A binder for this site on a molybdopterin synthase sulfur carrier subunit, from the Bacteroidota/Chlorobiota group, faces a mixed surface. Acidic and basic side chains lie close to an exposed aromatic ring, across both helices and loops. Burying any of those charges strips away water, a cost that the binder must repay with suitable partners. All structures and outcomes here come from computation, with no experimental measurement behind them.

The target sequence is: MMVTVRLPGSLRSFAGNKSECSMDGATVDEVLQNLTKQYAGLRFQLYAESGELRRFVNIFVNKDDIRGLHAGHTNVRTGDVISIIPSIAGG

The starting antibody Fv is: VH: EVQLVESGGGLVQPKGSLKLSCAASGFTFSSYLMNWVRQAPGKGLEWVARIDRKSKNYVTYYADSVKDRFTISRDDSQSMLYLQMNNLKTEDTAMYYCVRGYFFYWGQGTSVTVSS VL: DIQMTQSPASLSASVGETVTITCRASGNLDIAPAWFQQKQGKSPQLLVYNVNTLKDGVPSRFSGSGSGTQYSLKINSLQPEDFGSYYCQHLDDTSATFGGGTKLEIK

Modelled complex:
Amino acid sequence: MMVTVRLPGSLRSFAGNKSECSMDGATVDEVLQNLTKQYAGLRFQLYAESGELRRFVNIFVNKDDIRGLHAGHTNVRTGDVISIIPSIAGG
Amino acid sequence: EVQLVESGGGLVQPKGSLKLSCAASGFTFSSYLMNWVRQAPGKGLEWVARIDRKSKNYVTYYADSVKDRFTISRDDSQSMLYLQMNNLKTEDTAMYYCVRGYFFYWGQGTSVTVSS
Amino acid sequence: DIQMTQSPASLSASVGETVTITCRASGNLDIAPAWFQQKQGKSPQLLVYNVNTLKDGVPSRFSGSGSGTQYSLKINSLQPEDFGSYYCQHLDDTSATFGGGTKLEIK
């Protein structure tokens, strides 16, 4: 599946200053793994040392938060848009 | 504090078997992917195996040098990591380290010697 | 499979000097290496991850840099406790690869 990954401004410098990337994968997890394989500097922006997605990082497939779906196991289809949206910290 | 304590090392003959254990404490063990890394005497570091969390269906990965001979496993209820080593060879002689997550914390190691 | 070529294999320097250890990856992928220190008889300890991020508690005299396939660990104002072996590491989702190591001796 070929999907579009939209990057927030804070992450673009880790991905060749791109706002969007085309990525392959069948699930959100696979797409993010392929993204971090191509742009290794994104790994610790997205994941904690445990391997878990950081809690302040929100992932949407189109308009839906994956935490309300199947989290990283959420299936994707060609033409879907994965958006990476940091939570707004009050500090 | 985070503690990783390896055990089960020793002297074993070629083609023998040995099971290493790593007791984890001071953190939520089930939330971390885990690794084994080894170091032959006087040599560098070699990654051996990884096991992921329950949410990743405990998927495992192995270095080619140990594939089909070693089995990594975990028991989240006891906070234990294991390495079952079968058909041991002299080149498996090393210090074996239990390593948490993306390599932020290492145990003290347990020594394995494979010799006739 | 990415190979990590680390240089020099050994290095001798005096207290107060600045030393640089390099790590080169095979292939065309950007890597975001980690650097580990191993003192004689001890387990390895993480110093730097994601190219240039110091692990908490690591002295600021350590720094990482680089891009593409070429990376460095720099130790400013070398201290007696810095002698030992240093390893770079490439990490991906299914494996990890360490460089061959650099043995640093303090004169």

HC and LC mark the binder's heavy and light chains, and residues without a prefix belong to the target. Numbering runs sequentially along each chain, not by an antibody scheme.

At the start, HC Y102, HC F104 and LC Y49 surround F44. HC R100 forms a salt bridge with E49, and LC D93 forms one with R43. Each round mutates the baseline, meaning the best design so far.

Round 1 combines HC K56R with LC L91D, and the pair is predicted to be helpful. The lysine only grazes D29 and Q33, whereas the longer arginine lies against D29 and forms a salt bridge. In LC CDR3, aspartate gives up leucine's contact with F44 but adds a salt bridge and a backbone hydrogen bond to R43. HC Y102 loses its hydrogen bond to R43, while LC D92 reaches K37. Better charge pairing plausibly explains the gain, though neither mutation can be credited alone. Both enter the baseline.

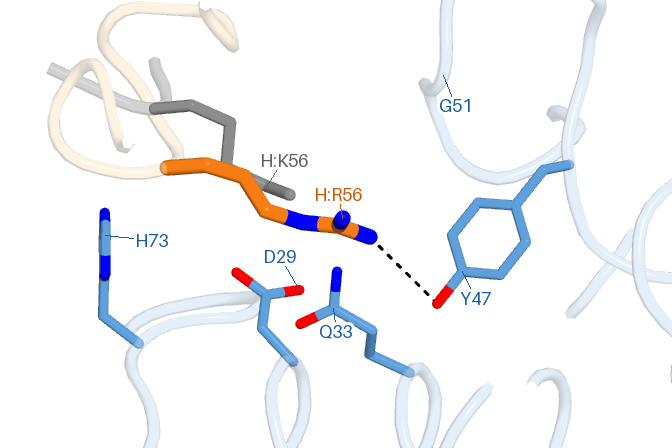
HC K56R is shown near D29 and Q33, with the old side chain gray, the new one orange and target residues blue. The close-ups each come from a single predicted structure, whose polar contacts are dashed; the discussion ignores those that don't recur across predictions.

In round 2, HC S55R with HC Y102K is predicted to bind much more weakly. The baseline serine hydrogen-bonds to H73 through its backbone, and the tyrosine rests against R43, F44, E49 and G51. The variant has no reliable bound structure, so its contacts cannot be read. A lysine beside R43 might be repelled. Neither mutation is kept.

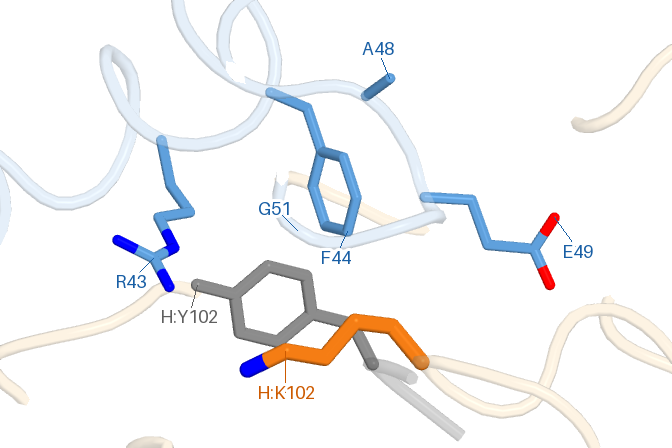
HC Y102K is shown with R43, F44, E49 and G51.

Round 3 pairs LC D30Y with LC D93E, for a strongly harmful prediction. Before the change, LC D30 merely brushes A40, and LC D93 touches Q33 and pairs with R43. The variant cannot be placed on the target with confidence, which leaves the cause unresolved. The baseline stands.

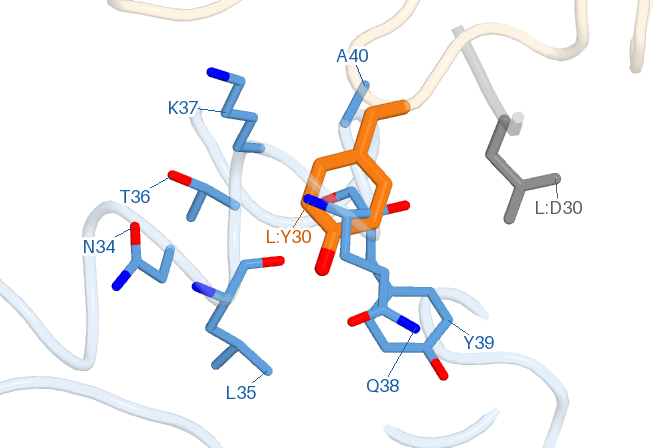
LC D30Y, overlaid on the earlier design's pose, is shown near Q38, Y39 and A40.

Round 4 tests the framework mutation LC Y49I, which is predicted to be very harmful. Isoleucine still touches F44, but neighboring LC N50 no longer does. New hydrogen bonds, from LC N50 to the G41 backbone and from LC D93 to T36, do not compensate. A flat ring probably fits F44 better than a branched aliphatic group, and the tyrosine stays.

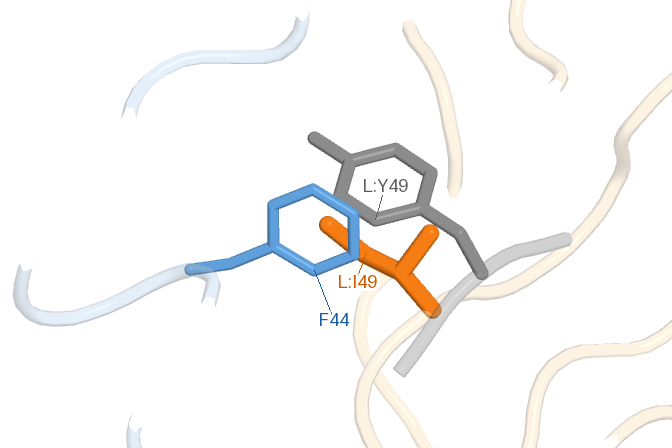
LC Y49I is shown beside F44.

With HC R56K and HC Y102L, round 5 is predicted to bind far more weakly. The mutations replace the arginine paired with D29 and the ring lying against R43 and F44. No dependable complex emerges to separate their effects, and both are discarded.

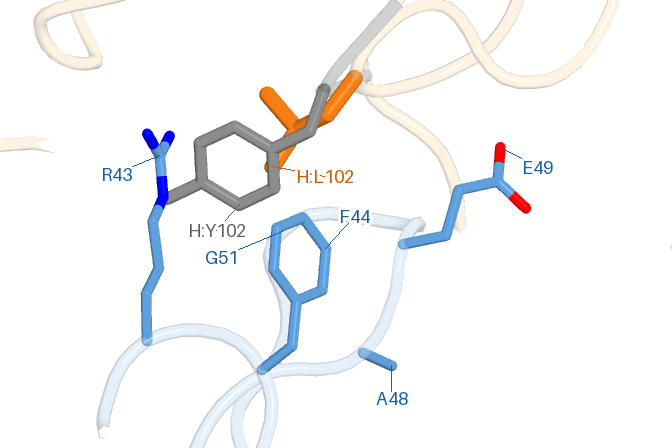
HC Y102L is shown among R43, F44, E49 and G51.

Round 6 brings HC R56Q and LC D92G, together predicted to be very harmful. Glutamine lacks the charge for a salt bridge to D29, and glycine removes the acidic side chain that lies against K37. Either loss could matter, but the binding mode is too uncertain to tell. The baseline is unchanged.

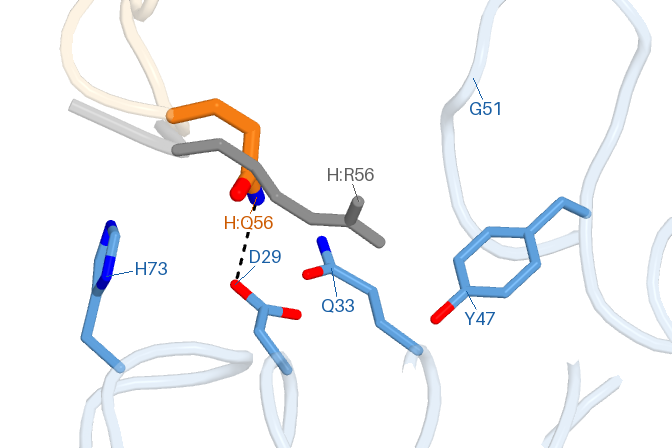
HC R56Q is shown near D29, Q33 and H73.

Round 7 introduces LC L29E and LC D93E, and tighter binding is predicted. LC position 29 has no stable target contact with either side chain. At LC position 93, glutamate keeps the Q33 contact and the R43 salt bridge, and adds a hydrogen bond to T36, perhaps through its extra methylene of reach. LC D30 also gains a hydrogen bond to the A40 backbone. An indirect contribution from LC L29E remains possible, and both mutations are carried forward.

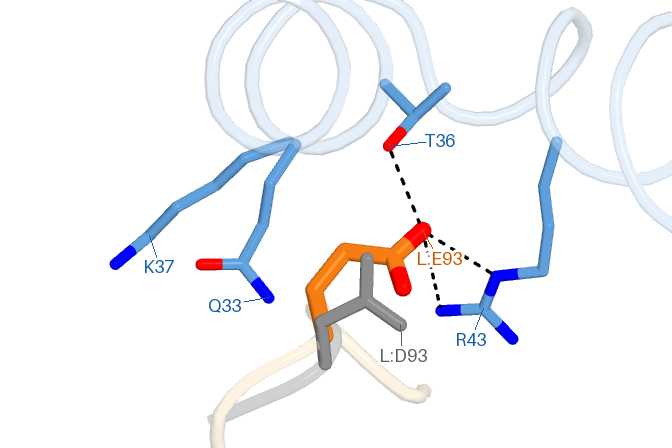
LC D93E is shown with Q33, T36, K37 and R43.

In round 8, HC Y102L plus LC D91E is predicted to be harmful. Leucine retains the backbone hydrogen bond to E49 and most of the tyrosine's contacts, but misses G51. LC E91 still pairs with R43, though without the backbone hydrogen bond. LC E93 loses its bonds to T36 and R43, and HC R50 ends up near the like charge of R43. These changes seem to outweigh a new salt bridge between HC R53 and E52. The pair is set aside.

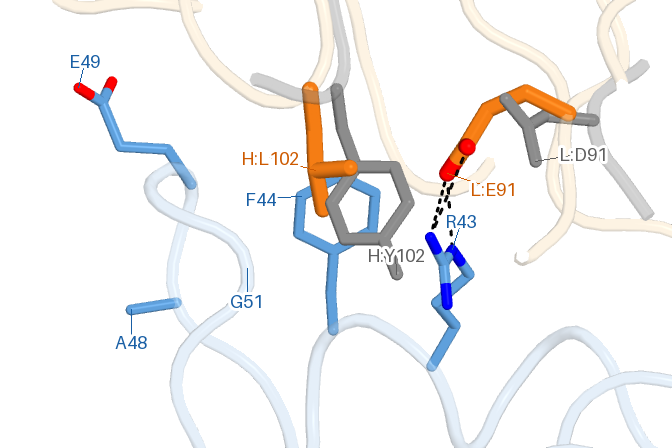
HC Y102L and LC D91E are shown around R43, F44 and E49.

Round 9 makes the single mutation HC R100M, and predicted binding is much weaker. Methionine is long but uncharged, so the salt bridge to E49 disappears and no lasting contact replaces it. HC L33 also slips away from S50. E49 apparently needs its positive partner, and the arginine is retained.

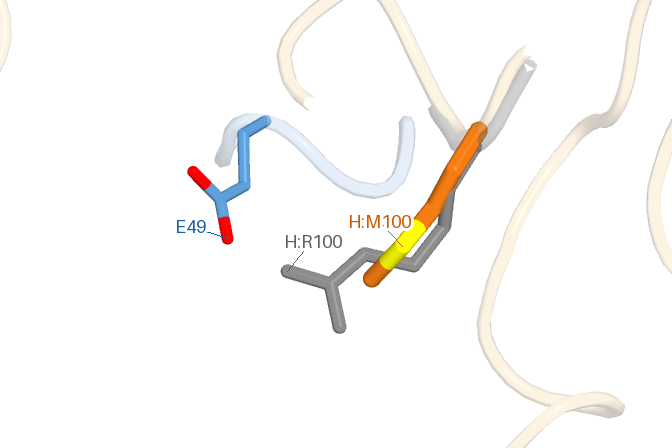
HC R100M is shown with E49.

Round 10 joins HC G101S to LC D30P, a combination predicted to be very harmful. Serine hydrogen-bonds to both the side chain and backbone of E49, which glycine hardly reaches. Yet HC L33 loses its hold on S50, and HC R56 leaves D29. Proline, which has no backbone NH, gives up the aspartate's contact with Y39 and its hydrogen bond to A40. New bonds in one place evidently need not offset disruption elsewhere. Neither mutation is adopted.

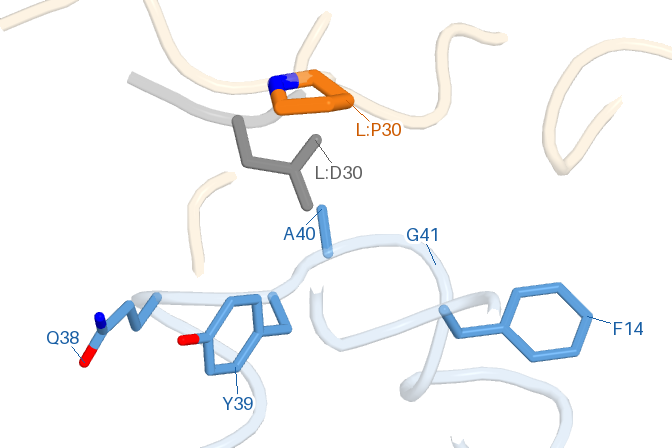
LC D30P is shown beside Y39, A40 and G41.

Round 11 takes HC Y102L alone, and it is predicted to bind much more weakly. Leucine again touches R43, F44 and E49 but not G51. HC R50 again approaches R43, and LC D30 loses its bond to A40, although HC Y32 and HC R53 gain polar contacts. The broad ring probably fills this space in a way leucine cannot. Since round 8 carries the same leucine with a smaller predicted loss, LC D91E need not be the cause there. The tyrosine remains.

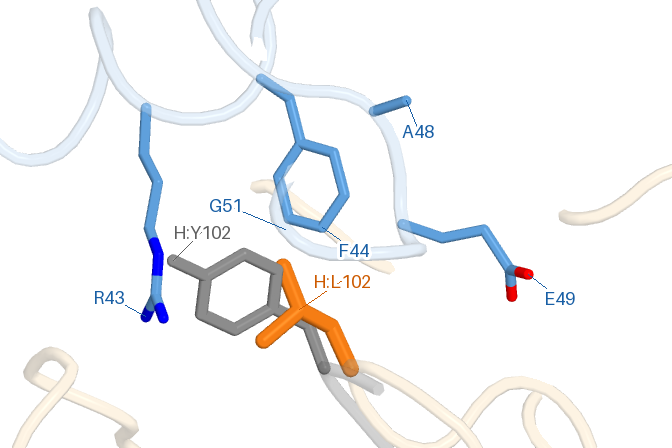
HC Y102L is shown with R43, F44, A48, E49 and G51.

For round 12, HC Y102R with LC Y49W, the prediction is strongly harmful. Arginine keeps the backbone bond to E49 but places a positive charge beside R43, and LC D91 loses its salt bridge to that residue. Tryptophan still contacts F44, as tyrosine does. Repulsion is a plausible cause, though the larger ring cannot be cleared. Both are dropped.

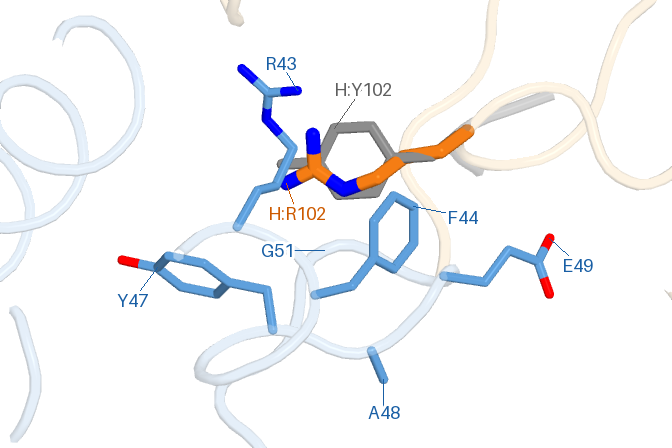
HC Y102R is shown near R43, F44 and E49.

HC F104H, in round 13, is predicted to weaken binding. Phenylalanine touches both F44 and E49, while histidine touches only E49. The smaller, more polar ring appears to cover F44 poorly, so the baseline keeps phenylalanine.

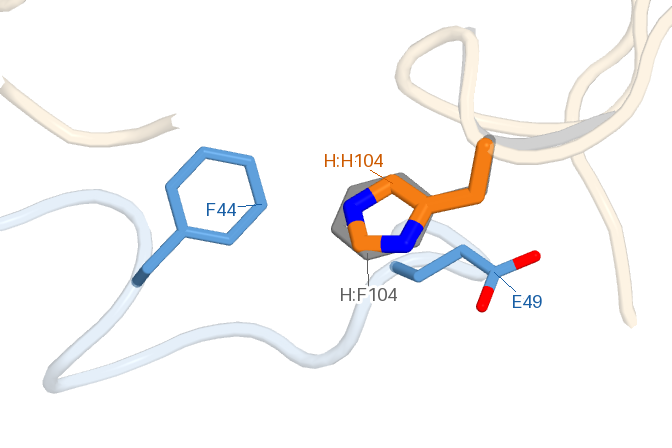
HC F104H is shown with F44 and E49.

Round 14 combines HC R56Y and LC I31F and is predicted to be very harmful. Tyrosine still lies against D29 but trades the salt bridge for a hydrogen bond. Phenylalanine, like isoleucine, only skims A40. The lost charge pair may contribute, but these modest contact changes do not fully explain so large a drop. Neither mutation is kept.

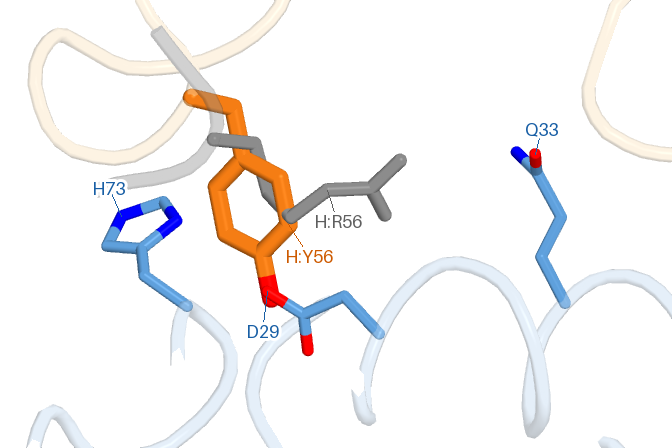
HC R56Y is shown with D29, Q33 and H73.

Round 15 applies LC D30Y alone, and the variant is predicted to bind more tightly. Tyrosine keeps the Y39 contact, extends to G16 and makes a backbone-to-backbone hydrogen bond with A40. Nearby, LC D92 forms a salt bridge with K37, and LC T94 hydrogen-bonds to it. The ring seems to cover more of this uncharged patch than aspartate can. The mutation joins the baseline, which now holds both substitutions from round 3 along with LC L29E. Their effect evidently depends on context, although the contacts do not reveal how.

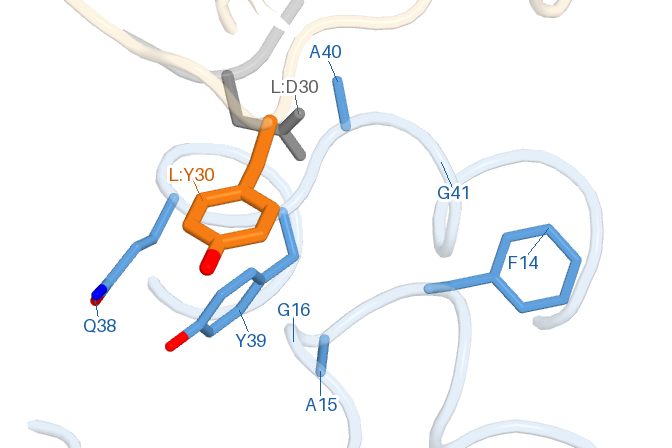
LC D30Y is shown near G16, Y39 and A40.

Round 16 pairs HC L33W with HC F104L, and much weaker binding is predicted. Tryptophan loses leucine's packing and backbone hydrogen bond with S50, possibly because it is too bulky to sit close. Leucine at HC position 104, like histidine, reaches E49 but not F44. HC Y102 also loses its backbone bond to E49. Both mutations are discarded.

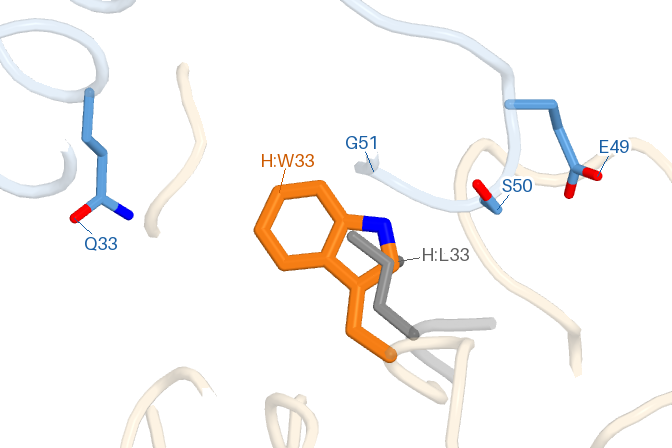
HC L33W is shown near E49, S50 and G51.

The best design is therefore that of round 15, carrying HC K56R and LC L29E, D30Y, L91D and D93E. It has a confidently modelled interface and is predicted to bind much more tightly than the starting Fv.

Its sequences are: VH: EVQLVESGGGLVQPKGSLKLSCAASGFTFSSYLMNWVRQAPGKGLEWVARIDRKSRNYVTYYADSVKDRFTISRDDSQSMLYLQMNNLKTEDTAMYYCVRGYFFYWGQGTSVTVSS VL: DIQMTQSPASLSASVGETVTITCRASGNEYIAPAWFQQKQGKSPQLLVYNVNTLKDGVPSRFSGSGSGTQYSLKINSLQPEDFGSYYCQHDDETSATFGGGTKLEIK

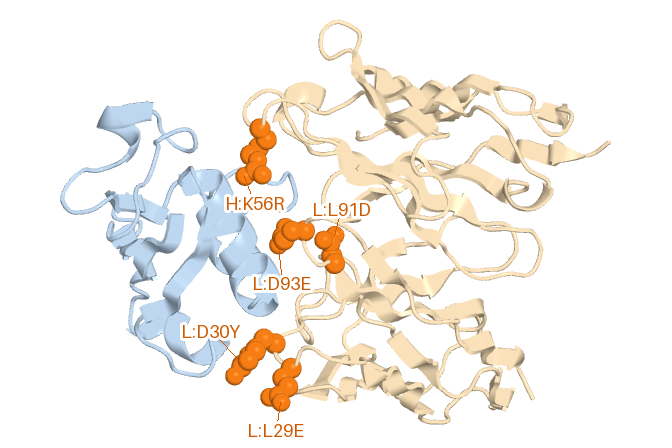
The final complex is shown with the target pale blue, the binder pale orange and side chains that differ from the start as orange spheres.

For this target, the predictions favor aromatic side chains around F44, namely HC Y102, HC F104 and LC Y49, with another ring at LC position 30 against G16 and Y39. They favor acidic residues at LC positions 91 to 93, facing R43 and K37, and arginine at HC position 100, facing E49. Arginine is also preferred at HC position 56 beside D29, though it is never tested alone and its salt bridge is absent from the final model. Backbone hydrogen bonds to A40, E49 and S50 appear worth preserving. The predictions disfavor aliphatic or more polar replacements for the rings around F44, positive charge next to R43 and removal of the charged partner of E49. With less certainty, they also disfavor proline at LC position 30 and extra bulk against S50.